# Editing a minibinder against YusO

The target was the putative HTH-type transcriptional regulator YusO from Planctomycetota, possibly a single domain of it.

Target sequence: MEQRLKEIIDVSEELGDCLVFNAISRVDRAGKDALSGLTGRQIHVVVGLSKIEPCSLKAAAKRMGVSDASASVMVDTLVGKGMLRRVRDEHDRRKVLISLTDEVRQSMEEIDEEIWATYVRFTKKLDDDVLDRWHAVMGELKEVLDECRDEFE

Starting binder, 93 residues: STYYYLQGLPFSFAHADLALAVAESEDATDSDIDWARQVLDRLERKIERIARLDAPSGAFAEDIEIAKRRLEHLQRKLERIARKYERRKRRRQ

Folding the sequences together gives this model.
């Protein structure tokens, strides 16, 4: 195995870990986590639904990998905890749609903002020349990725 | 909290699988075995760090236990790979 490839893999993982753990630690210390008090399963559900909201109960059940009945029970629990809300579909008022509450959506956006801020703090430790070389290398890598996308995806 | 659970861990296991595949190959070297050990050690430290961060709430206790069992499986697999490698190396002498 080429040693340079091993080092690229190792450093890339270490960088990702450093940025994520530092960002999460800062959000936790600031007390900005609206998902506090949920079980891991409940957090998975909220995060999963955030990617497809607003959605029907059937779509939520499919996302969760459970029956409609099981999804309804979980949604009820999360509505009671202020994480989700139900609204009627404008086009078919017999349908009920599931969405995040504004409080939860805002909390998730704050995590994203802290990840960005952590990236900014890290890159300020780099000389401009180093950052420029990294940007150029990433641009070349992206071109290769775009050419191979259909082949790997 | 949710965010760090969703980051990286599946990626870390993919790196571990790759490292074990490299270590298991017929042309593996001492360096390849050492790399596989380093990758598994890093993964173990990451899981332990996640467990410490989760401990106050226990929100991810089941997920962490699943990850620990999967790591143990990979660690046992690497031990078998390393023993096979050492036997091959002795026969070549």
């Amino acid at each position: 195995m080429e040693q340079r490839l091993k080092e690229i893999i190792d450093v890339s993982e270490e960088l990702g870990d450093c940025l994520v753990f530092n960002a999460i630690s800062r959000v936790d210390r600031a007390g900005k986590d609206a998902l506090s008090g949920l079980t891991g399963r409940q957090i998975h559900v909220v995060v999963g639904l955030s990617k497809i909201e607003p959605c029907s109960l059937k779509a939520a059940a499919k996302r969760m990998g459970v029956s409609d009945a099981s999804a309804s029970v979980m949604v009820d629990t999360l509505v009671g905890k202020g994480m989700l809300r139900r609204v009627r579909d404008e086009h078919d008022r017999r349908k009920v749609l599931i969405s995040l509450t504004d409080e939860v959506r805002q909390s998730m956006e704050e995590i994203d903002e802290e990840i960005w801020a952590t990236y900014v703090r890290f890159t300020k430790k780099l000389d401009d020349d180093v950052l420029d070389r990294w940007h150029a290398v990433m641009g070349e890598l992206k071109e290769v990725l775009d050419e191979c996308r259909d082949e790997f995806e | 909290s949710t965010y760090y659970y969703l980051q990286g861990l599946p990626f870390s296991f993919a790196h571990a699988d790759l490292a074990l595949a490299v270590a298991e190959s017929e042309d593996a070297t001492d360096s390849d075995i050492d790399w596989a050990r380093q990758v598994l050690d890093r993964l173990e430290r990451k899981i332990e760090r996640i467990a410490r961060l989760d401990a106050p709430s226990g929100a991810f206790a089941e997920d962490i236990e699943i990850a620990k069992r999967r790591l143990e499986h990979l660690q046992r697999k690497l031990e078998r790979i390393a023993r096979k490698y050492e036997r091959r190396k002795r026969r070549r002498q």

All structures and binding effects here were computed rather than measured.

1. The Y5F mutant was predicted to keep about the strength of the current lead, our starting binder. Tyr5, on the binder's first helix, had no steady contact, whereas phenylalanine rested against the target's Val20, Phe21 and Ile24. Binder Lys46 lost touch with Phe21, perhaps cancelling the gain. The edit was not kept.

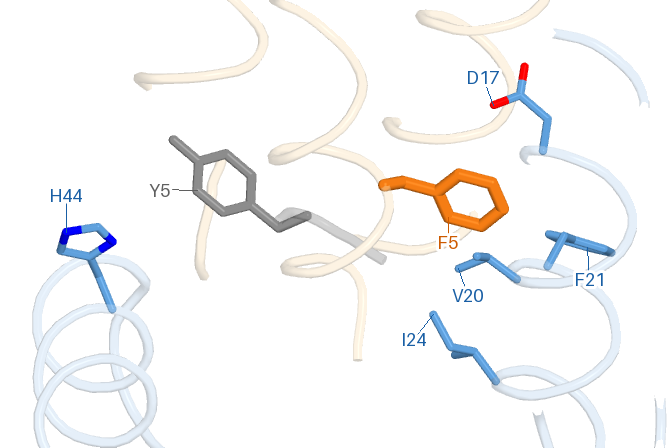
Y5F is shown with the old side chain in gray, the new in orange, and target residues, including Val20, Phe21 and Ile24, in blue. Only one of the repeated predictions is pictured each time, with dashes for its possible hydrogen bonds; the text counts only contacts that most of the models share.

2. Relative to the current lead, W35F was predicted to bind far worse. Trp35, on the binder's second helix, had covered the target's Lys6 and Ile9 and hydrogen-bonded to Asp10. Phenylalanine is smaller and cannot donate that bond, and either may have mattered, but the mutant had no reliable placement to examine.

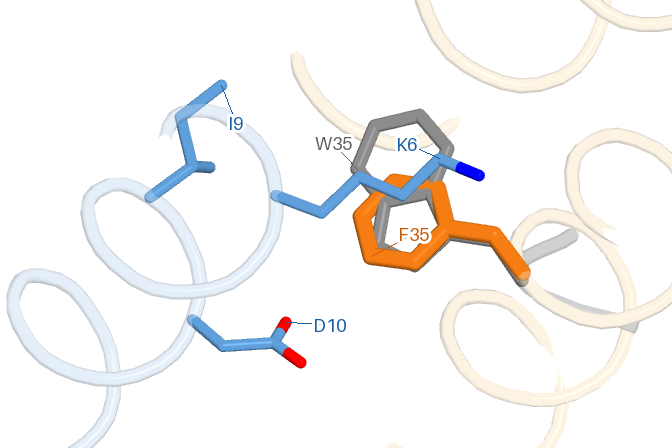
W35F is shown with target Lys6, Ile9 and Asp10.

3. Consider Y4E/L6A/D32E/R42L. Its predicted affinity fell far below the current lead's, and its position on the target was uncertain. Binder Tyr4 had touched target Ile24, Asp32 had paired with target Lys6, and Arg42 with target Asp10 and Glu13; binder Leu6 had no steady partner. Leucine cannot replace arginine's salt bridges, a plausible cost, though no edit was isolated.

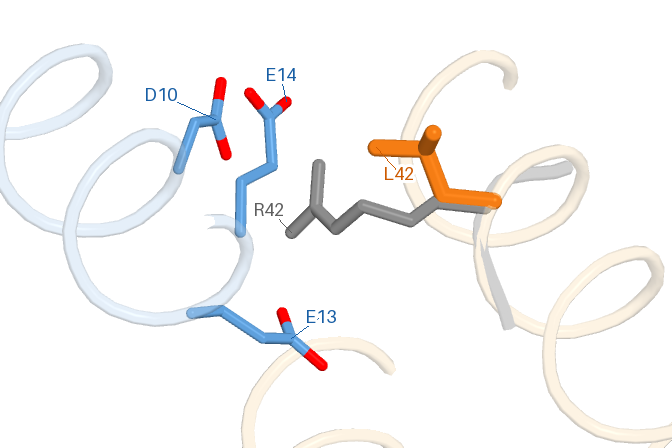
R42L is shown with target Asp10, Glu13 and Glu14, the mutant laid onto the earlier design's pose.

4. Following H15L/A59G, the complex showed impaired binding in the prediction. On the binder's first helix, leucine kept His15's contact with target Ile9 but lost Glu13, hydrogen bond included. In a binder loop, Gly59 preserved the backbone hydrogen bond to target Gly40 but gave up alanine's contact with Thr39. Either loss could have counted.

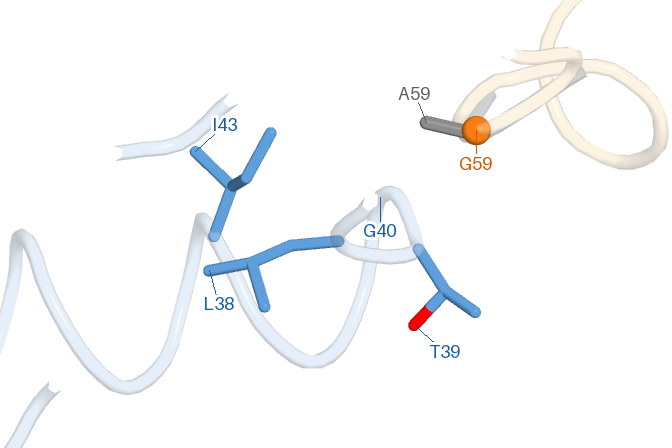
A59G is shown with target Leu38, Thr39, Gly40 and Ile43.

5. By the model's reckoning, H15L/V39N was a weaker binder than the current lead. Binder Leu15 now reached both target Ile9 and Glu13, still without a hydrogen bond, while binder Asn39, like the valine before it, only grazed the target. Two setbacks sharing H15L suggested that this acidic surface preferred a polar partner.

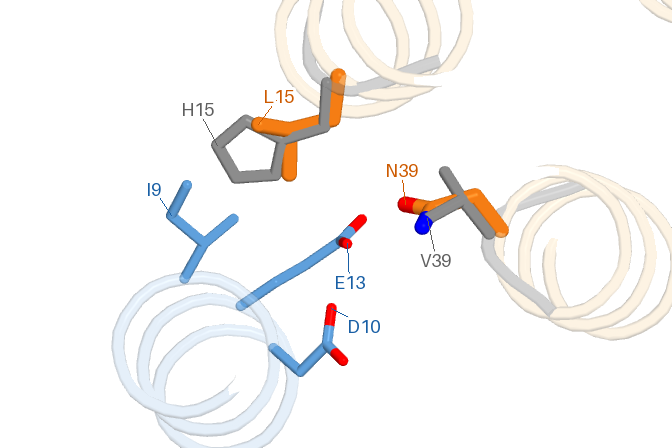
H15L/V39N is shown with target Ile9, Asp10 and Glu13.

6. The interaction made by S1M/G8M was predicted to gain strength over the current lead. At the binder's tip, Ser1 had merely brushed the target, whereas methionine settled against target Asp33. Binder Met8 reached target Asp17, Val20 and Phe21, where glycine had offered no side chain. Covering that largely hydrophobic patch may have helped, though the credit could not be divided. This mutant became the current lead.

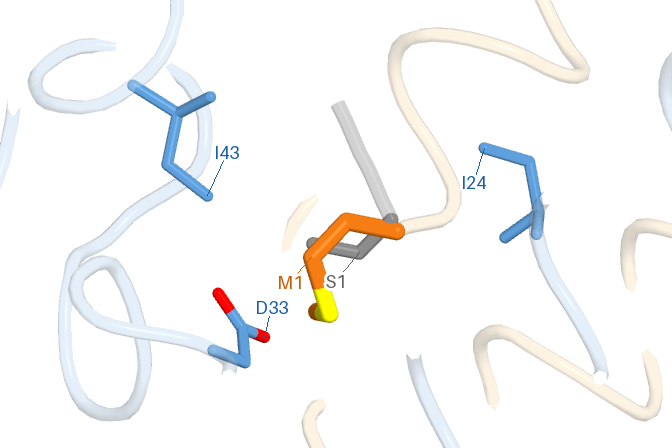
S1M is shown with target Ile24, Asp33 and Ile43.

7. Compared with the current lead, F60T was expected to bind worse. The binder's loop residue Phe60 had lain across target Gly40, Ile43 and His44, whereas threonine only skimmed Gly40. A small polar side chain apparently could not replace the ring's broad surface, so phenylalanine stayed.

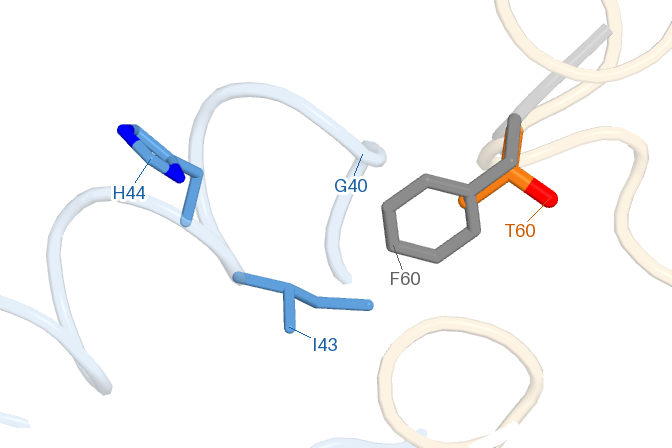
F60T is shown with target Gly40, Ile43 and His44.

8. Take Y5R, which left predicted affinity neither clearly raised nor lowered. In the current lead, binder Tyr5 leaned on target Phe21 and Ile24. Arginine kept both contacts and added a salt bridge to Asp28, perhaps gaining little because water competes well for exposed charges. Tyrosine was retained.

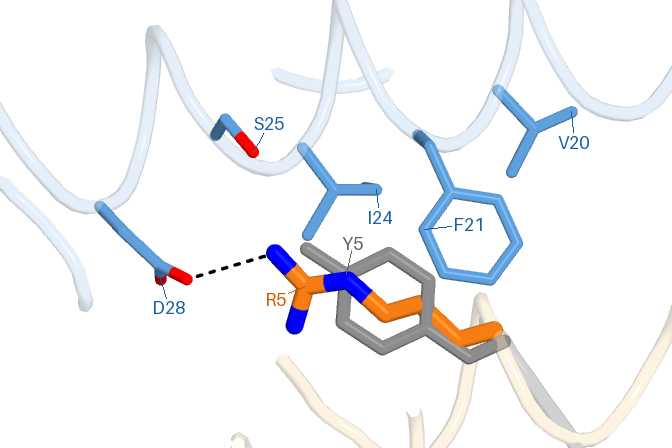
Y5R is shown with target Phe21, Ile24 and Asp28.

9. After A59K/F60E, modelled binding was severely impaired. Binder Lys59 touched target Thr39 but lost alanine's backbone hydrogen bond to Gly40, and Glu60 kept none of phenylalanine's contacts. Binder Tyr3 also left target His44 and Val47, while binder Asp54 came near the like-charged target Asp28. Two charges seemed a poor fit for this loop.

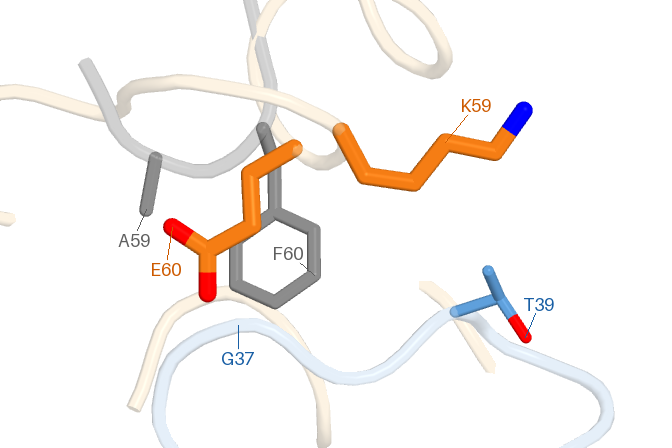
A59K/F60E is shown with target Gly37 and Thr39, the old binder laid onto the new pose.

10. The model judged M8A/F11L/S12T/L18F weaker than the current lead. Along the binder's first helix, Ala8 lost all of methionine's contacts, and Leu11 lost phenylalanine's contact with target Glu13. Thr12 kept serine's hydrogen bond to Glu13, and Phe18 gained a firmer hold on target Leu5 and Ile9. The losses presumably outweighed that gain.

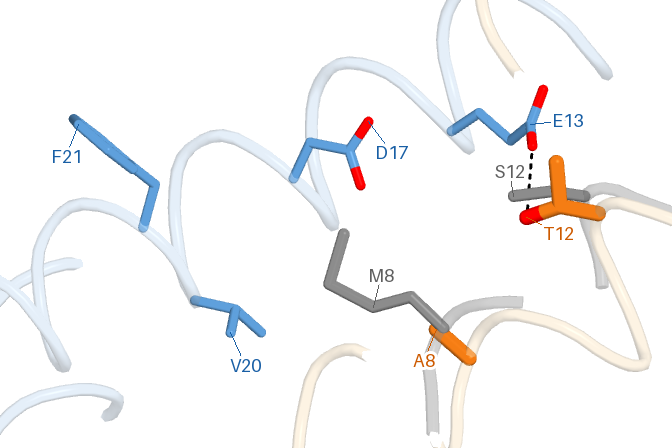
M8A and S12T are shown with target Glu13, Asp17, Val20 and Phe21.

11. The H15K mutant gained predicted strength over the current lead. Binder His15 had hydrogen-bonded to target Asp10 and Glu13; lysine made salt bridges to both and still lay against Ile9 and Asp10. A full positive charge likely suited the two carboxylates better than a mostly neutral histidine. This single edit was carried forward.

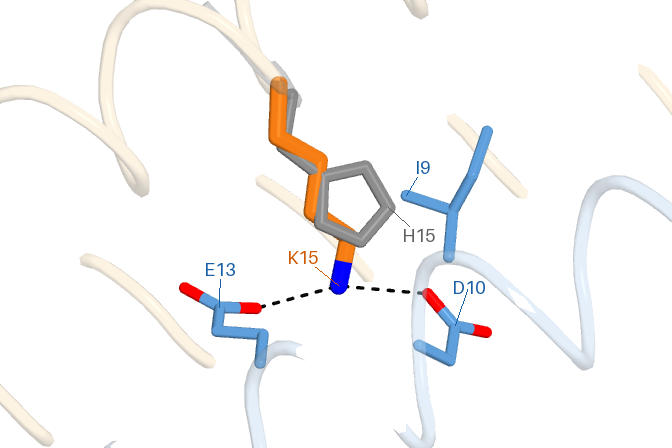
H15K is shown with target Ile9, Asp10 and Glu13.

12. Against the new current lead, Y3W/Y4F/M8I/I50K was predicted to bind far worse. Binder Trp3 kept target Val47 but lost tyrosine's contacts with Ile43 and His44, and binder Phe4 traded target Ile24 and Ile111 for Val20. Binder Ile8 let go of target Phe21, which Lys50 met more closely than isoleucine had. The start of the first helix seemed to have been unseated, with no one edit clearly responsible.

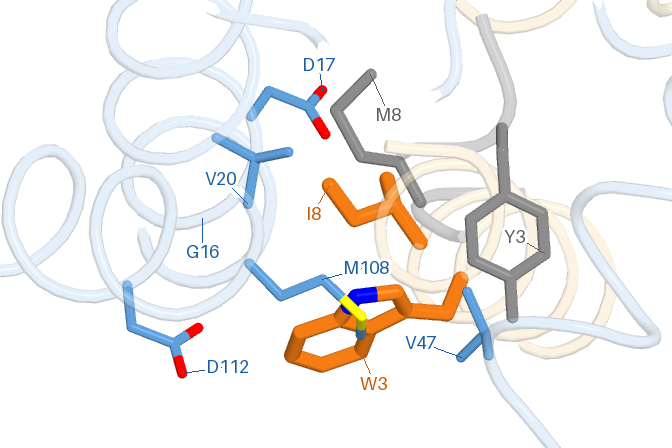
Y3W and M8I are shown with target Asp17, Val20 and Val47, the old binder laid onto the new pose.

13. Now consider Y4L/K15D, which sharply lowered predicted affinity. Binder Leu4 kept target Ile24 but lost tyrosine's reach to Ile111. Binder Asp15 gave up both of lysine's salt bridges and put a negative charge beside target Glu13. Repulsion was a likely contributor, although the shorter side chain at position 4 may also have hurt.

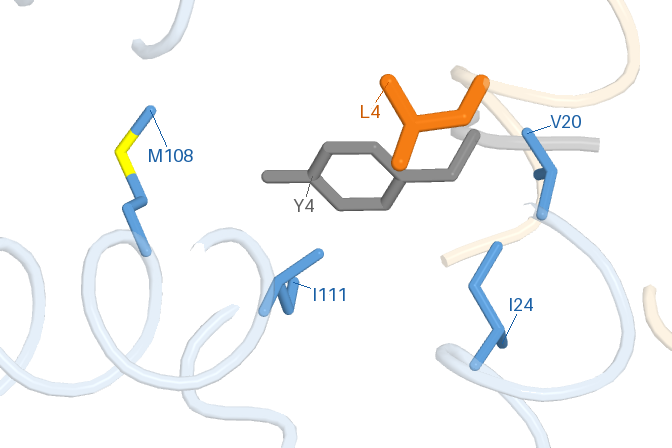
Y4L is shown with target Val20, Ile24 and Ile111.

14. Following Y4R/M8T/S31D/L53A, the complex showed improved binding in the model. Binder Arg4 kept tyrosine's contacts with target Ile24 and Ile111 and added a salt bridge to Asp112. The other edits shed contacts: Thr8 held only target Val20, Asp31 lost serine's hydrogen bonds to target Gln3 and Lys6, and Ala53 left target Phe21. Arginine, with its greasy stem and charged tip, was the tempting explanation, but it was never tested alone. All four edits entered the current lead.

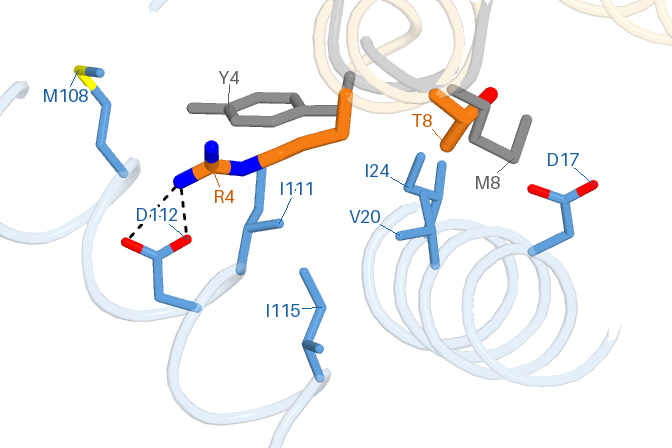
Y4R and M8T are shown with target Val20, Ile24, Ile111 and Asp112.

15. By the model's estimate, F11H/K46L was a far weaker binder than the current lead. Binder His11 lost phenylalanine's contact with target Glu13. On the second helix, Leu46 still touched target Phe21 but forfeited lysine's salt bridges to Glu13 and Asp17. Together, the edits left this acidic stretch with fewer partners, which probably explained the drop.

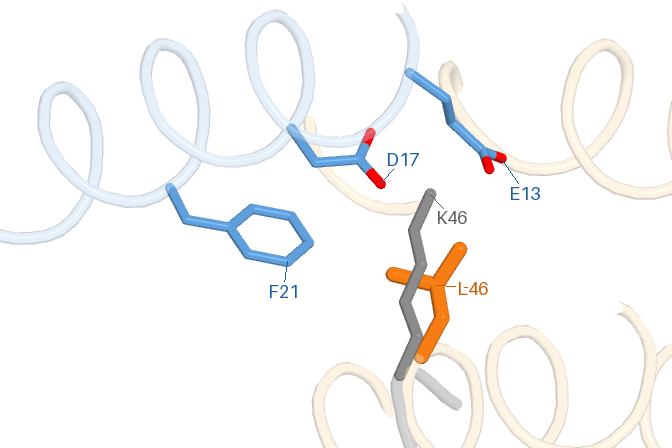
K46L is shown with target Glu13, Asp17 and Phe21.

16. The interaction made by K15R/W35Y was predicted to lose much of the current lead's strength. Yet binder Arg15 kept both salt bridges, to target Asp10 and Glu13, and binder Tyr35 matched tryptophan's contacts with target Met1, Lys6 and Asp10, hydrogen bond included. The contacts did not explain this result, though W35F had also fared badly.

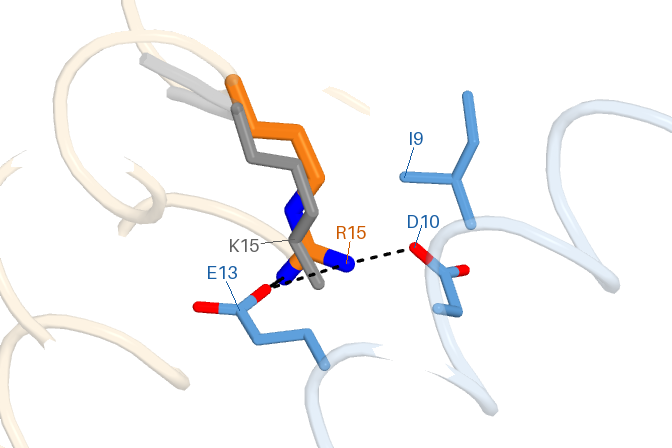
K15R is shown with target Ile9, Asp10 and Glu13.

17. Relative to the current lead, M1I/A59L was predicted to bind worse. Binder Ile1 added target Ile24 and Asp33 to methionine's contact with Ile111. Binder Leu59, like lysine earlier, touched target Thr39 but lost the backbone hydrogen bond to Gly40, hinting that bulk there displaced the loop.

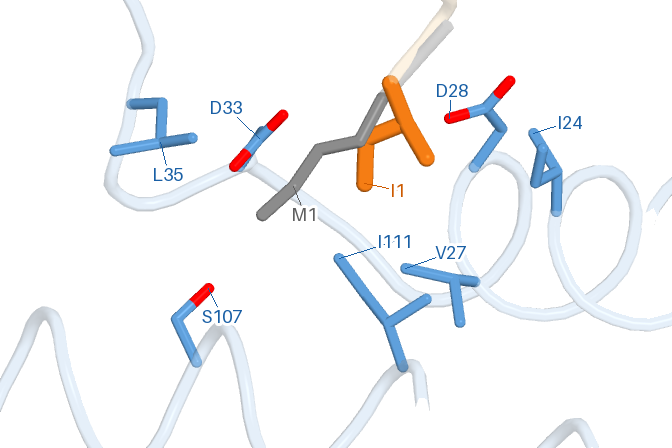
M1I is shown with target Ile24, Asp33 and Ile111.

18. Consider Y3W/D63N, for which predicted affinity was lowered. Binder Trp3 kept target Ile43 and Val47 but lost tyrosine's contacts with Leu35 and Ile111. On the binder's third helix, Asn63 lost aspartate's hydrogen bond to target His44, and binder Phe60 left that histidine too. Either edit could have been responsible, and neither was kept.

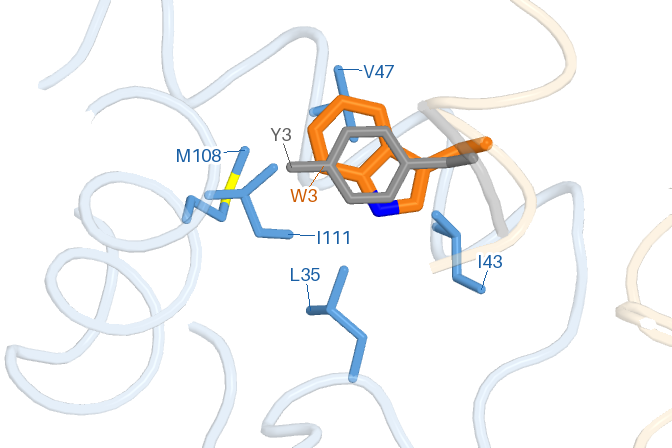
Y3W is shown with target Leu35, Ile43, Val47 and Ile111.

The best design overall was mutant 14, which differed from the start by S1M/Y4R/G8T/H15K/S31D/L53A. It was predicted to bind far better than the starting binder, with a confidently modelled interface.

Final binder: MTYRYLQTLPFSFAKADLALAVAESEDATDDDIDWARQVLDRLERKIERIARADAPSGAFAEDIEIAKRRLEHLQRKLERIARKYERRKRRRQ

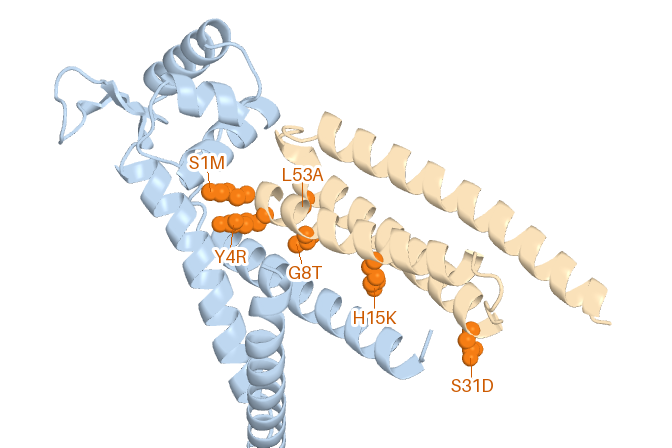
The whole final complex is shown with the target in pale blue, the binder in pale orange, and side chains that differ from the start as orange spheres.

So what did this target want? Along its acidic stretch of Asp10, Glu13 and Asp17, the predictions favored positive charge, supplied by binder Lys15, Arg42 and Lys46, with the clearest evidence for Lys15. Beside these, they favored binder Trp35 over smaller rings, against target Met1, Lys6 and Asp10.

On the target's more hydrophobic surface, the preferred design set Tyr3 against Leu35, Ile43, Val47 and Ile111, and Arg4 across Ile24 and Ile111 to reach Asp112. Binder position 5 tolerated tyrosine, phenylalanine or arginine. Near target Gly40 and His44, the predictions favored a small Ala59 that kept the backbone hydrogen bond, an aromatic Phe60, and Asp63 as a partner for the histidine.

The changes to avoid, mostly judged from combined edits, were leucine or acid facing the acidic stretch, tryptophan at binder position 3, bulk at 59, and a small polar or charged side chain at 60. Even substitutions that preserved the contacts did not guarantee the same predicted affinity.